Mutating a minibinder against an OmpR/PhoB-type domain-containing protein

The target is an OmpR/PhoB-type domain-containing protein from Chloroflexota.

Target sequence: MSEQTLTRFRKRRKGTETRILHFAFQDLLPPGQTLALSLGTRTLSLLCDGKMILDQQFSINELRVLEPILQAFPHYCPYEVLLASLSSAPVTASSIARCRQRLLEAQGSQRWQQELRPLRRALSSVRSKLHHFGLEISNVRERGCSLTCLTYAGDMAQREVV

Starting binder sequence: QSFNFNFTPKQKEAALLYYAKKLFPDLSEEEAKKKIEEIKEDLKKRGVSEEDIFLPVLILLARMKGVAVTVEDLKAIEKANQ

Here is the predicted structure of the unmutated complex.
């Protein structure tokens, strides 16, 4: 996780934010499509050439997970950032570091699943909603989550069929 | 503007078939239906309910063809079901 990424996450928790975040996501979305996240309404919209094709509202906890995942693209978002984001407290370098230390202490033990349980519940809900957009959240082994394209299992094989 | 299709299940199935045959004109009706069902089965394994499956199937069909679902596509689908 880069220092710039951590700094971006800290800023998101401050002030009254009514703005819309735009994500062009080259290599994830077809040309001309963008995602727009309205923080005030907790709504993600898929836009084609500036026109909304669909939208989906998220709960407060879902947004806390969704936003850092979107901001991390094309990189994974670390579990410690996501865990810190789920709390109602401000996300700071110190709160992320505390979550990181707890995960390191739990690594290789049954406490690992206990530490991740609230995140897994929120992720399951966010993933299900992102499937409506043709998007997926993929795990990066024991490190975090990344935003990827939802793929049909047979898609790769059909590229080569005459 | 969000498109909210008040289609019956039968109309949704007809719309998916219409779109699949438009994207893949060399497929027979049976082959197009099979492709749609395979996509639906994969989406259901990923937690998409039957009630919510219509748009994700359209999106995945378009992705398999290398195109994007457009506002014009959605309007054409809506008109074809009237």
């Amino acid at each position: 996780m880069s220092e710039q990424t951590l700094t971006r996450f800290r800023k998101r928790r401050k002030g009254t934010e009514t703005r819309i975040l735009h994500f062009a996501f080259q290599d994830l979305l077809p040309p001309g499509q963008t995602l727009a996240l309205s923080l005030g309404t907790r709504t993600l919209s898929l836009l084609c050439d500036g026109k909304m094709i669909l939208d989906q509202q998220f709960s407060i906890n879902e947004l806390r997970v969704l936003e850092p995942i979107l901001q991390a693209f094309p990189h994974y978002c670390p579990y410690e950032v996501l865990l810190a984001s789920l709390s109602s407290a401000p996300v700071t370098a110190s709160s992320i570091a505390r979550c990181r230390q707890r995960l390191l202490e739990a690594q290789g033990s049954q406490r690992w699943q206990q530490e991740l349980r609230p995140l897994r519940r929120a992720l399951s809900s966010v993933r299900s909603k992102l499937h409506h957009f043709g998007l997926e959240i993929s795990n990066v082994r024991e490190r975090g989550c990344s935003l990827t394209c939802l793929t049909y299992a047979g898609d790769m094989a059909q590229r080569e069929v005459v | 503007q969000s498109f909210n299709f008040n289609f019956t299940p039968k109309q949704k199935e007809a719309a998916l078939l219409y779109y699949a045959k438009k994207l893949f004109p060399d497929l027979s009706e049976e082959e197009a239906k099979k492709k749609i069902e395979e996509i639906k089965e994969d989406l259901k394994k990923r937690g998409v309910s039957e009630e919510d499956i219509f748009l994700p199937v359209l999106i995945l069909l378009a992705r398999m063809k290398g195109v994007a679902v457009t506002v014009e596509d959605l309007k054409a689908i809506e008109k074809a079901n009237q």

Every structure and binding outcome here comes from computation, not from experiment.

The first mutant, Arg63→Leu/Ala68→Arg, is predicted to destabilize the complex relative to its parent, the best design so far. Binder Arg63 hydrogen-bonds to the backbone of target Gly134 and Leu150, which leucine's side chain cannot do. Ala68 rests against target Pro30 and Gln33, where arginine may be too bulky. The mutant has no reliable pose, and either mutation could be responsible.

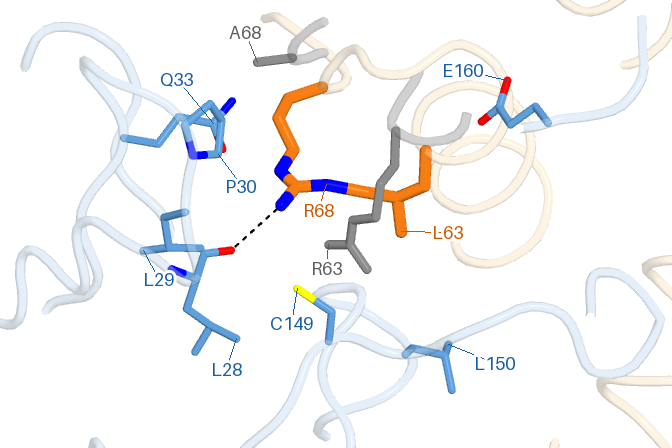
Arg63→Leu/Ala68→Arg near target Pro30, Gln33, Cys149 and Leu150, with old side chains gray, new ones orange and target residues blue. These views use one predicted model apiece and draw its polar contacts as dashes; some don't hold up in repeat predictions, and the text doesn't count them.

The Lys35→Arg/Arg46→Tyr mutant underperforms the parent in predicted binding. Binder Lys35 hydrogen-bonds to target Gln158, while Arg46 forms a salt bridge with target Glu136, hydrogen-bonds to His131 and the Thr151 backbone, and touches Leu150. Tyrosine cannot supply that positive charge, a plausible cost, though the mutant's placement is too uncertain to tell.

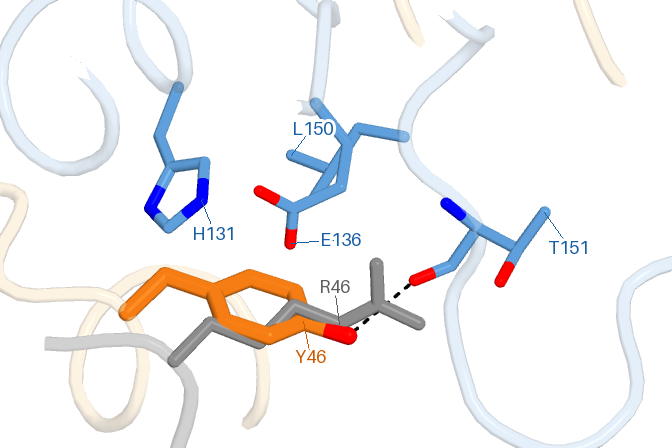
Arg46→Tyr beside target His131, Glu136, Leu150 and Thr151.

With Glu38→Arg/Arg46→Ser, the binder is expected to hold the target more loosely. Binder Glu38 hydrogen-bonds to and lies against target Tyr152, and the mutation reverses its charge. Serine at 46 lacks arginine's reach and charge. No dependable pose emerges, but this second setback involving Arg46 hints that its long side chain is useful.

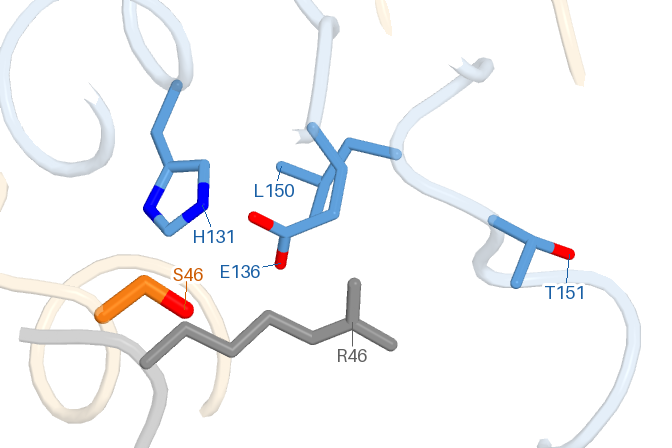
Arg46→Ser beside target His131, Glu136, Leu150 and Thr151.

Following Leu43→Phe/Leu74→Trp, predicted binding is reduced. Binder Leu43 only grazes target Leu150, while Leu74 sits against target Ile53. Larger aromatic side chains might crowd the interface or the binder's own helices, but the model cannot place this mutant with confidence.

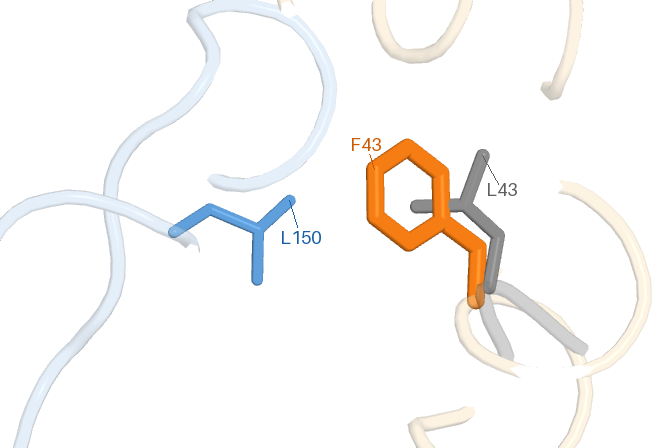
Leu43→Phe next to target Leu150.

Should the binder carry Lys35→Arg/Glu38→Arg, its predicted affinity rises, and this mutant becomes the parent. The hydrogen bonds from these positions to target Gln158 and Tyr152 disappear, and both arginines merely brush Tyr152. These contacts do not explain the gain, although added positive charge may suit the nearby target Asp155. Both mutations appeared earlier alongside an Arg46 replacement, which casts further suspicion on losing Arg46.

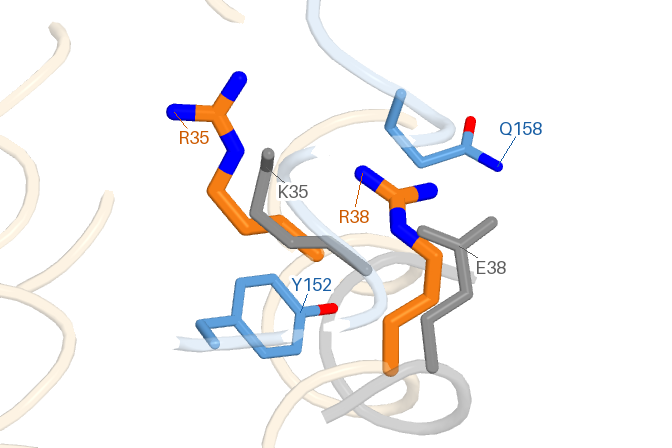
Lys35→Arg/Glu38→Arg near target Tyr152 and Gln158.

Modelled engagement of the target by the Ile59→Val/Ala68→Trp mutant wanes sharply. Binder Ile59, on the third helix, lightly touches target Leu46, Leu54, His132 and Phe133, and valine shortens its reach toward this largely hydrophobic patch. Tryptophan adds a large ring where alanine meets target Pro30 and Gln33. Without a trustworthy pose, neither explanation can be singled out.

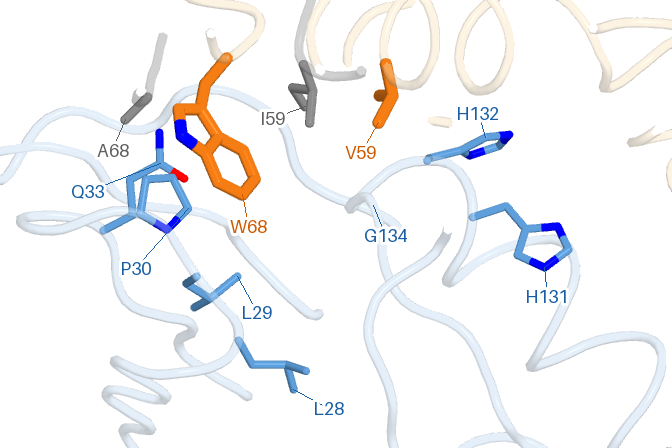
Ile59→Val/Ala68→Trp with target Pro30, Gln33, His131 and His132.

Asp42→Phe/Val69→Leu is predicted to stabilize the complex greatly, and the mutant becomes the parent. Binder Asp42 touches only target Tyr152, whereas phenylalanine spreads across Leu150, Thr151 and Tyr152. An uncharged ring plausibly covers this surface better than a carboxylate, which is costly to bury. In the loop, Val69 scarcely reaches target Gln33 and Cys48, while Leu69 makes a backbone hydrogen bond to Gln33.

Elsewhere, binder Asp52 gains a hydrogen bond to target His132 and Arg63 regains one to the Leu150 backbone, while Arg46 loses contact with Leu150. The two mutations arrive together, so neither can take sole credit.

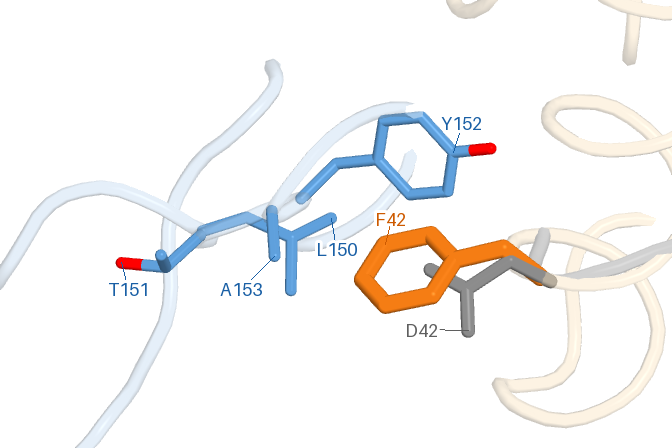
Asp42→Phe against target Leu150, Thr151 and Tyr152.

The Phe3→Tyr/Asn81→Met mutant roughly parallels the parent in computed binding and is not kept. Neither original residue has a steady target contact. Binder Tyr3 now leans on target Ile53 and forms a backbone-to-backbone hydrogen bond with it, while Met81 stays unengaged. A new contact need not bring a net gain, perhaps because ordering a loose terminus has its own cost.

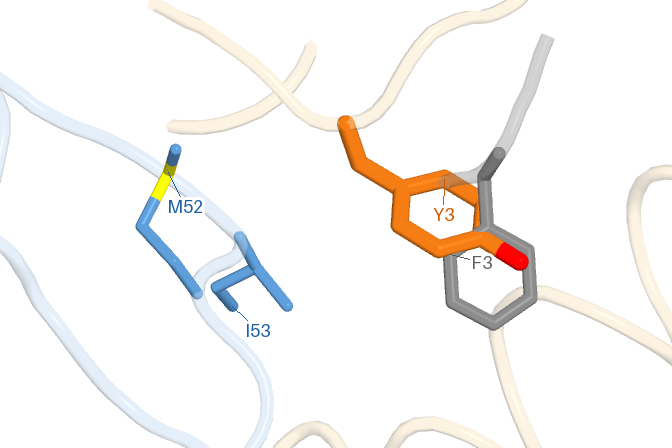
Phe3→Tyr near target Met52 and Ile53, with the old binder superimposed on the new pose.

With Val48→Ala/Arg63→Gln, the binder is predicted to grip the target far more loosely. Binder Val48 nestles against target His131 and His132, and alanine offers less surface to do so. Glutamine can donate hydrogen bonds, but it is neutral and shorter than Arg63, so it may miss the backbone of target Gly134 and Leu150. These remain inferences, as the mutant finds no convincing pose.

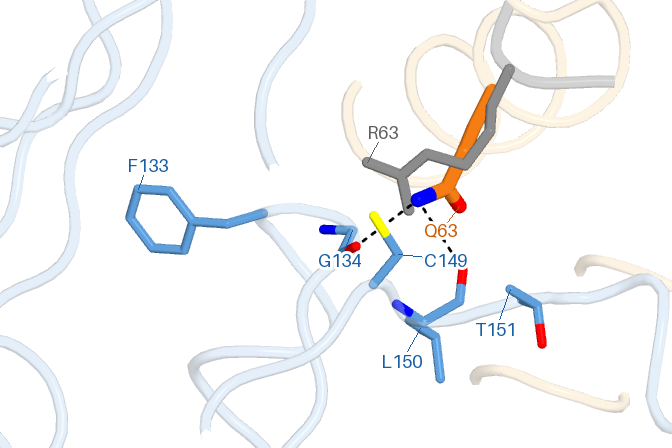
Arg63→Gln near target Gly134, Cys149 and Leu150.

Following Ser2→Ala/Phe3→Tyr, predicted binding is essentially unaltered, and the parent stays. Binder Ala2 picks up a contact with target Leu54 that serine lacks, and Tyr3 repeats its packing and backbone hydrogen bond with Ile53. Meanwhile, binder Asp52 loses its hydrogen bond to target His132. Again, extra contacts at the N-terminus bring no clear benefit.

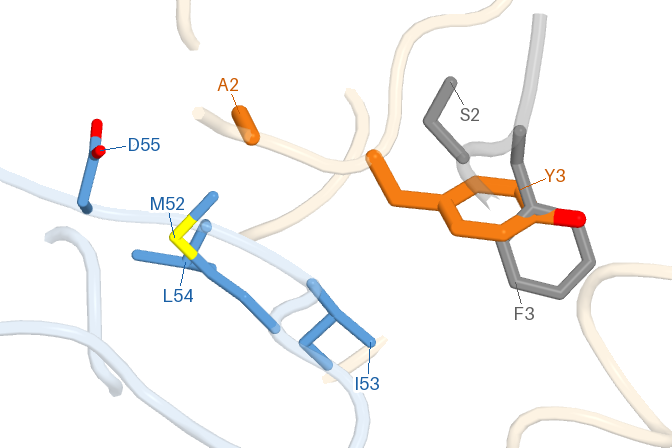
Ser2→Ala/Phe3→Tyr near target Ile53 and Leu54, with the old binder superimposed on the new pose.

Should the binder carry Phe42→Leu/Ile59→Met, its expected affinity falls steeply. Binder Leu42 keeps the contact with target Tyr152 but loses Leu150 and Thr151, suggesting that hydrophobicity without the ring's breadth is insufficient. Met59 retains isoleucine's contact with target Phe133 and adds Leu46. Binder Arg38 trades its salt bridge with target Asp155 for contact with Met156, and Asp52 loses its hydrogen bond to His132. A restored salt bridge between binder Arg46 and target Glu136 does not compensate.

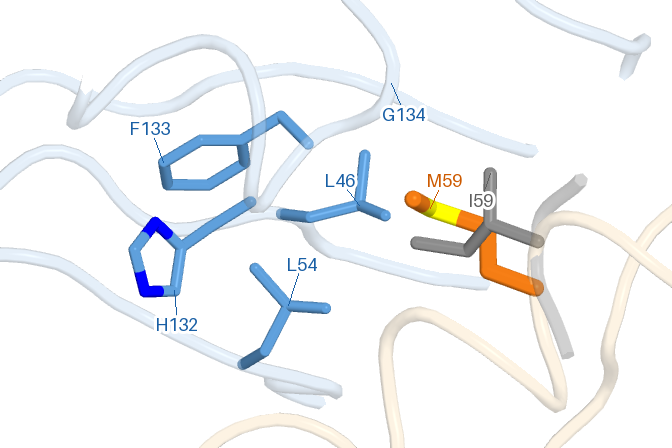
Ile59→Met among target Leu46, Leu54, His132 and Phe133.

Predicted engagement by the Arg38→Asn/Ile59→Thr mutant weakens greatly. Binder Arg38 pairs with target Asp155, whereas the short, neutral asparagine only skims Tyr152. Smaller and more polar than isoleucine, Thr59 loses target Phe133 and has no steady partner. Binder Val71 also slips off target Lys51. Both the lost charge pair and the lost hydrophobic contact probably contribute.

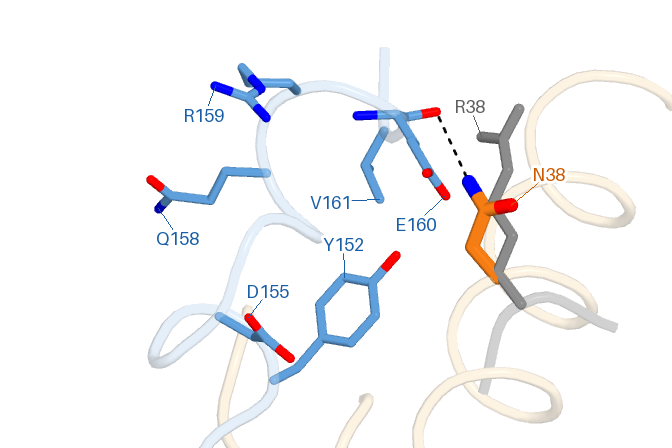
Arg38→Asn near target Tyr152, Asp155 and Gln158.

Arg63→Ile/Ala68→Ile strongly destabilizes the modelled complex. Isoleucine cannot reproduce the hydrogen bonds from binder Arg63 to the backbone of target Gly134 and Leu150, and at 68 it puts a branched side chain beside target Pro30. The pose is unreliable. The result resembles earlier changes at both positions, though neither is tested alone.

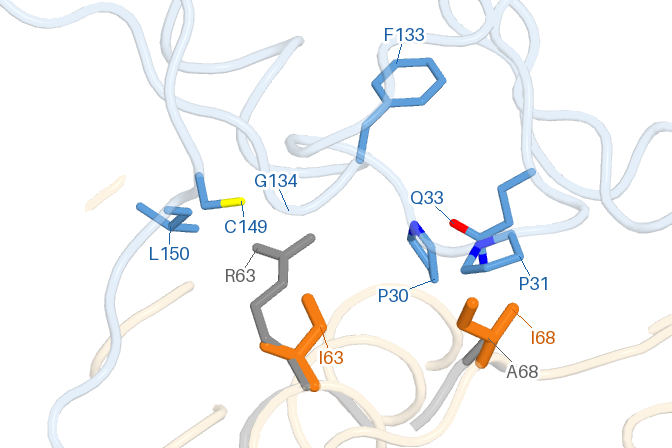
Arg63→Ile/Ala68→Ile near target Pro30, Gly134 and Leu150, with the mutant superimposed on the parent's pose.

The Phe42→Tyr/Arg46→Ile mutant falls far short of the parent in predicted binding. Binder Tyr42 preserves phenylalanine's packing and adds a hydrogen bond to the target Thr151 backbone. Ile46 keeps arginine's backbone hydrogen bond and packing with target His131, and adds Leu150. The losses lie elsewhere: binder Val48 leaves target His131, Asp52 loses its hydrogen bond to His132, and Val71 leaves Cys48, although Ala68 gains Gln33. The binder may have shifted, so favorable local contacts can mislead.

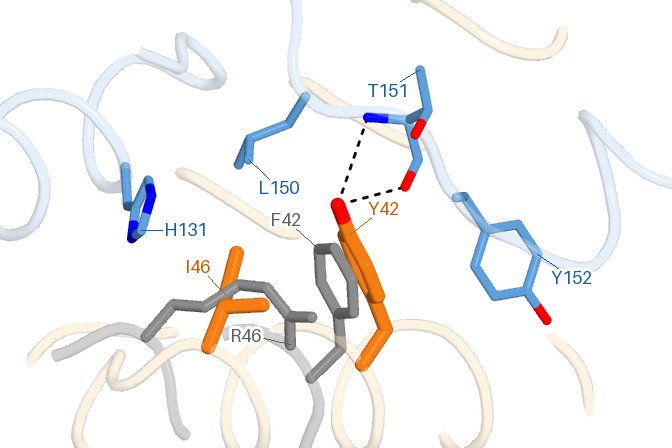
Phe42→Tyr/Arg46→Ile against target His131, Leu150, Thr151 and Tyr152.

With Pro56→Phe/Ala68→Pro, the binder is expected to bind much more loosely. Compact binder Pro56 sits against target His132, where phenylalanine may not fit. Proline at 68 restricts the loop that meets target Pro30, right beside Leu69. No credible pose is available to test either idea.

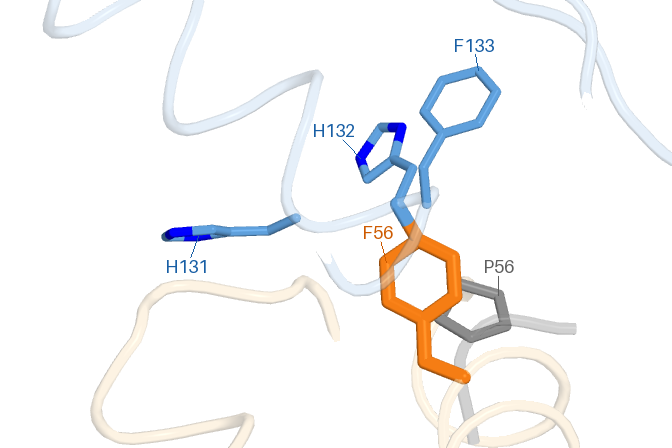
Pro56→Phe beside target His131, His132 and Phe133.

The best design overall carries Lys35→Arg/Glu38→Arg/Asp42→Phe/Val69→Leu. It has a confidently modelled interface and is predicted to bind far better than the starting binder.

Final binder sequence: QSFNFNFTPKQKEAALLYYAKKLFPDLSEEEAKKRIERIKEFLKKRGVSEEDIFLPVLILLARMKGVALTVEDLKAIEKANQ

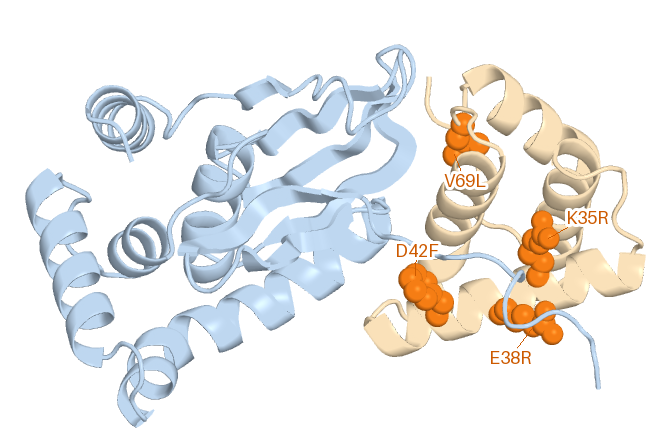
The final complex, with the target pale blue, the binder pale orange and the side chains that differ from the start as orange spheres.

For this target, the predictions favor a broad aromatic side chain at binder position 42, with phenylalanine covering target Leu150, Thr151 and Tyr152, and Ile39 and Met64 also meeting Tyr152. They favor arginines at 35 and 38, which both pair with target Asp155 in the final model. Arg63 supplies hydrogen bonds to the backbone of target Gly134 and Leu150, while Arg46, Val48, Asp52 and Pro56 surround target His131 and His132. Hydrophobic binder residues line the rest: Leu55 on target Leu54, Ile59 on Phe133, Val71 near Cys48 and Leu74 on Ile53. The loop does best with small Ala68 beside target Pro30, and Leu69 bonding through its backbone to Gln33.

The predictions argue against replacing binder Arg46, Ile59 or Arg63, shrinking Phe42, or enlarging Pro56 or Ala68, and they show little return from new N-terminal contacts. Because every mutant carries a pair of mutations, these preferences for individual positions remain inferences.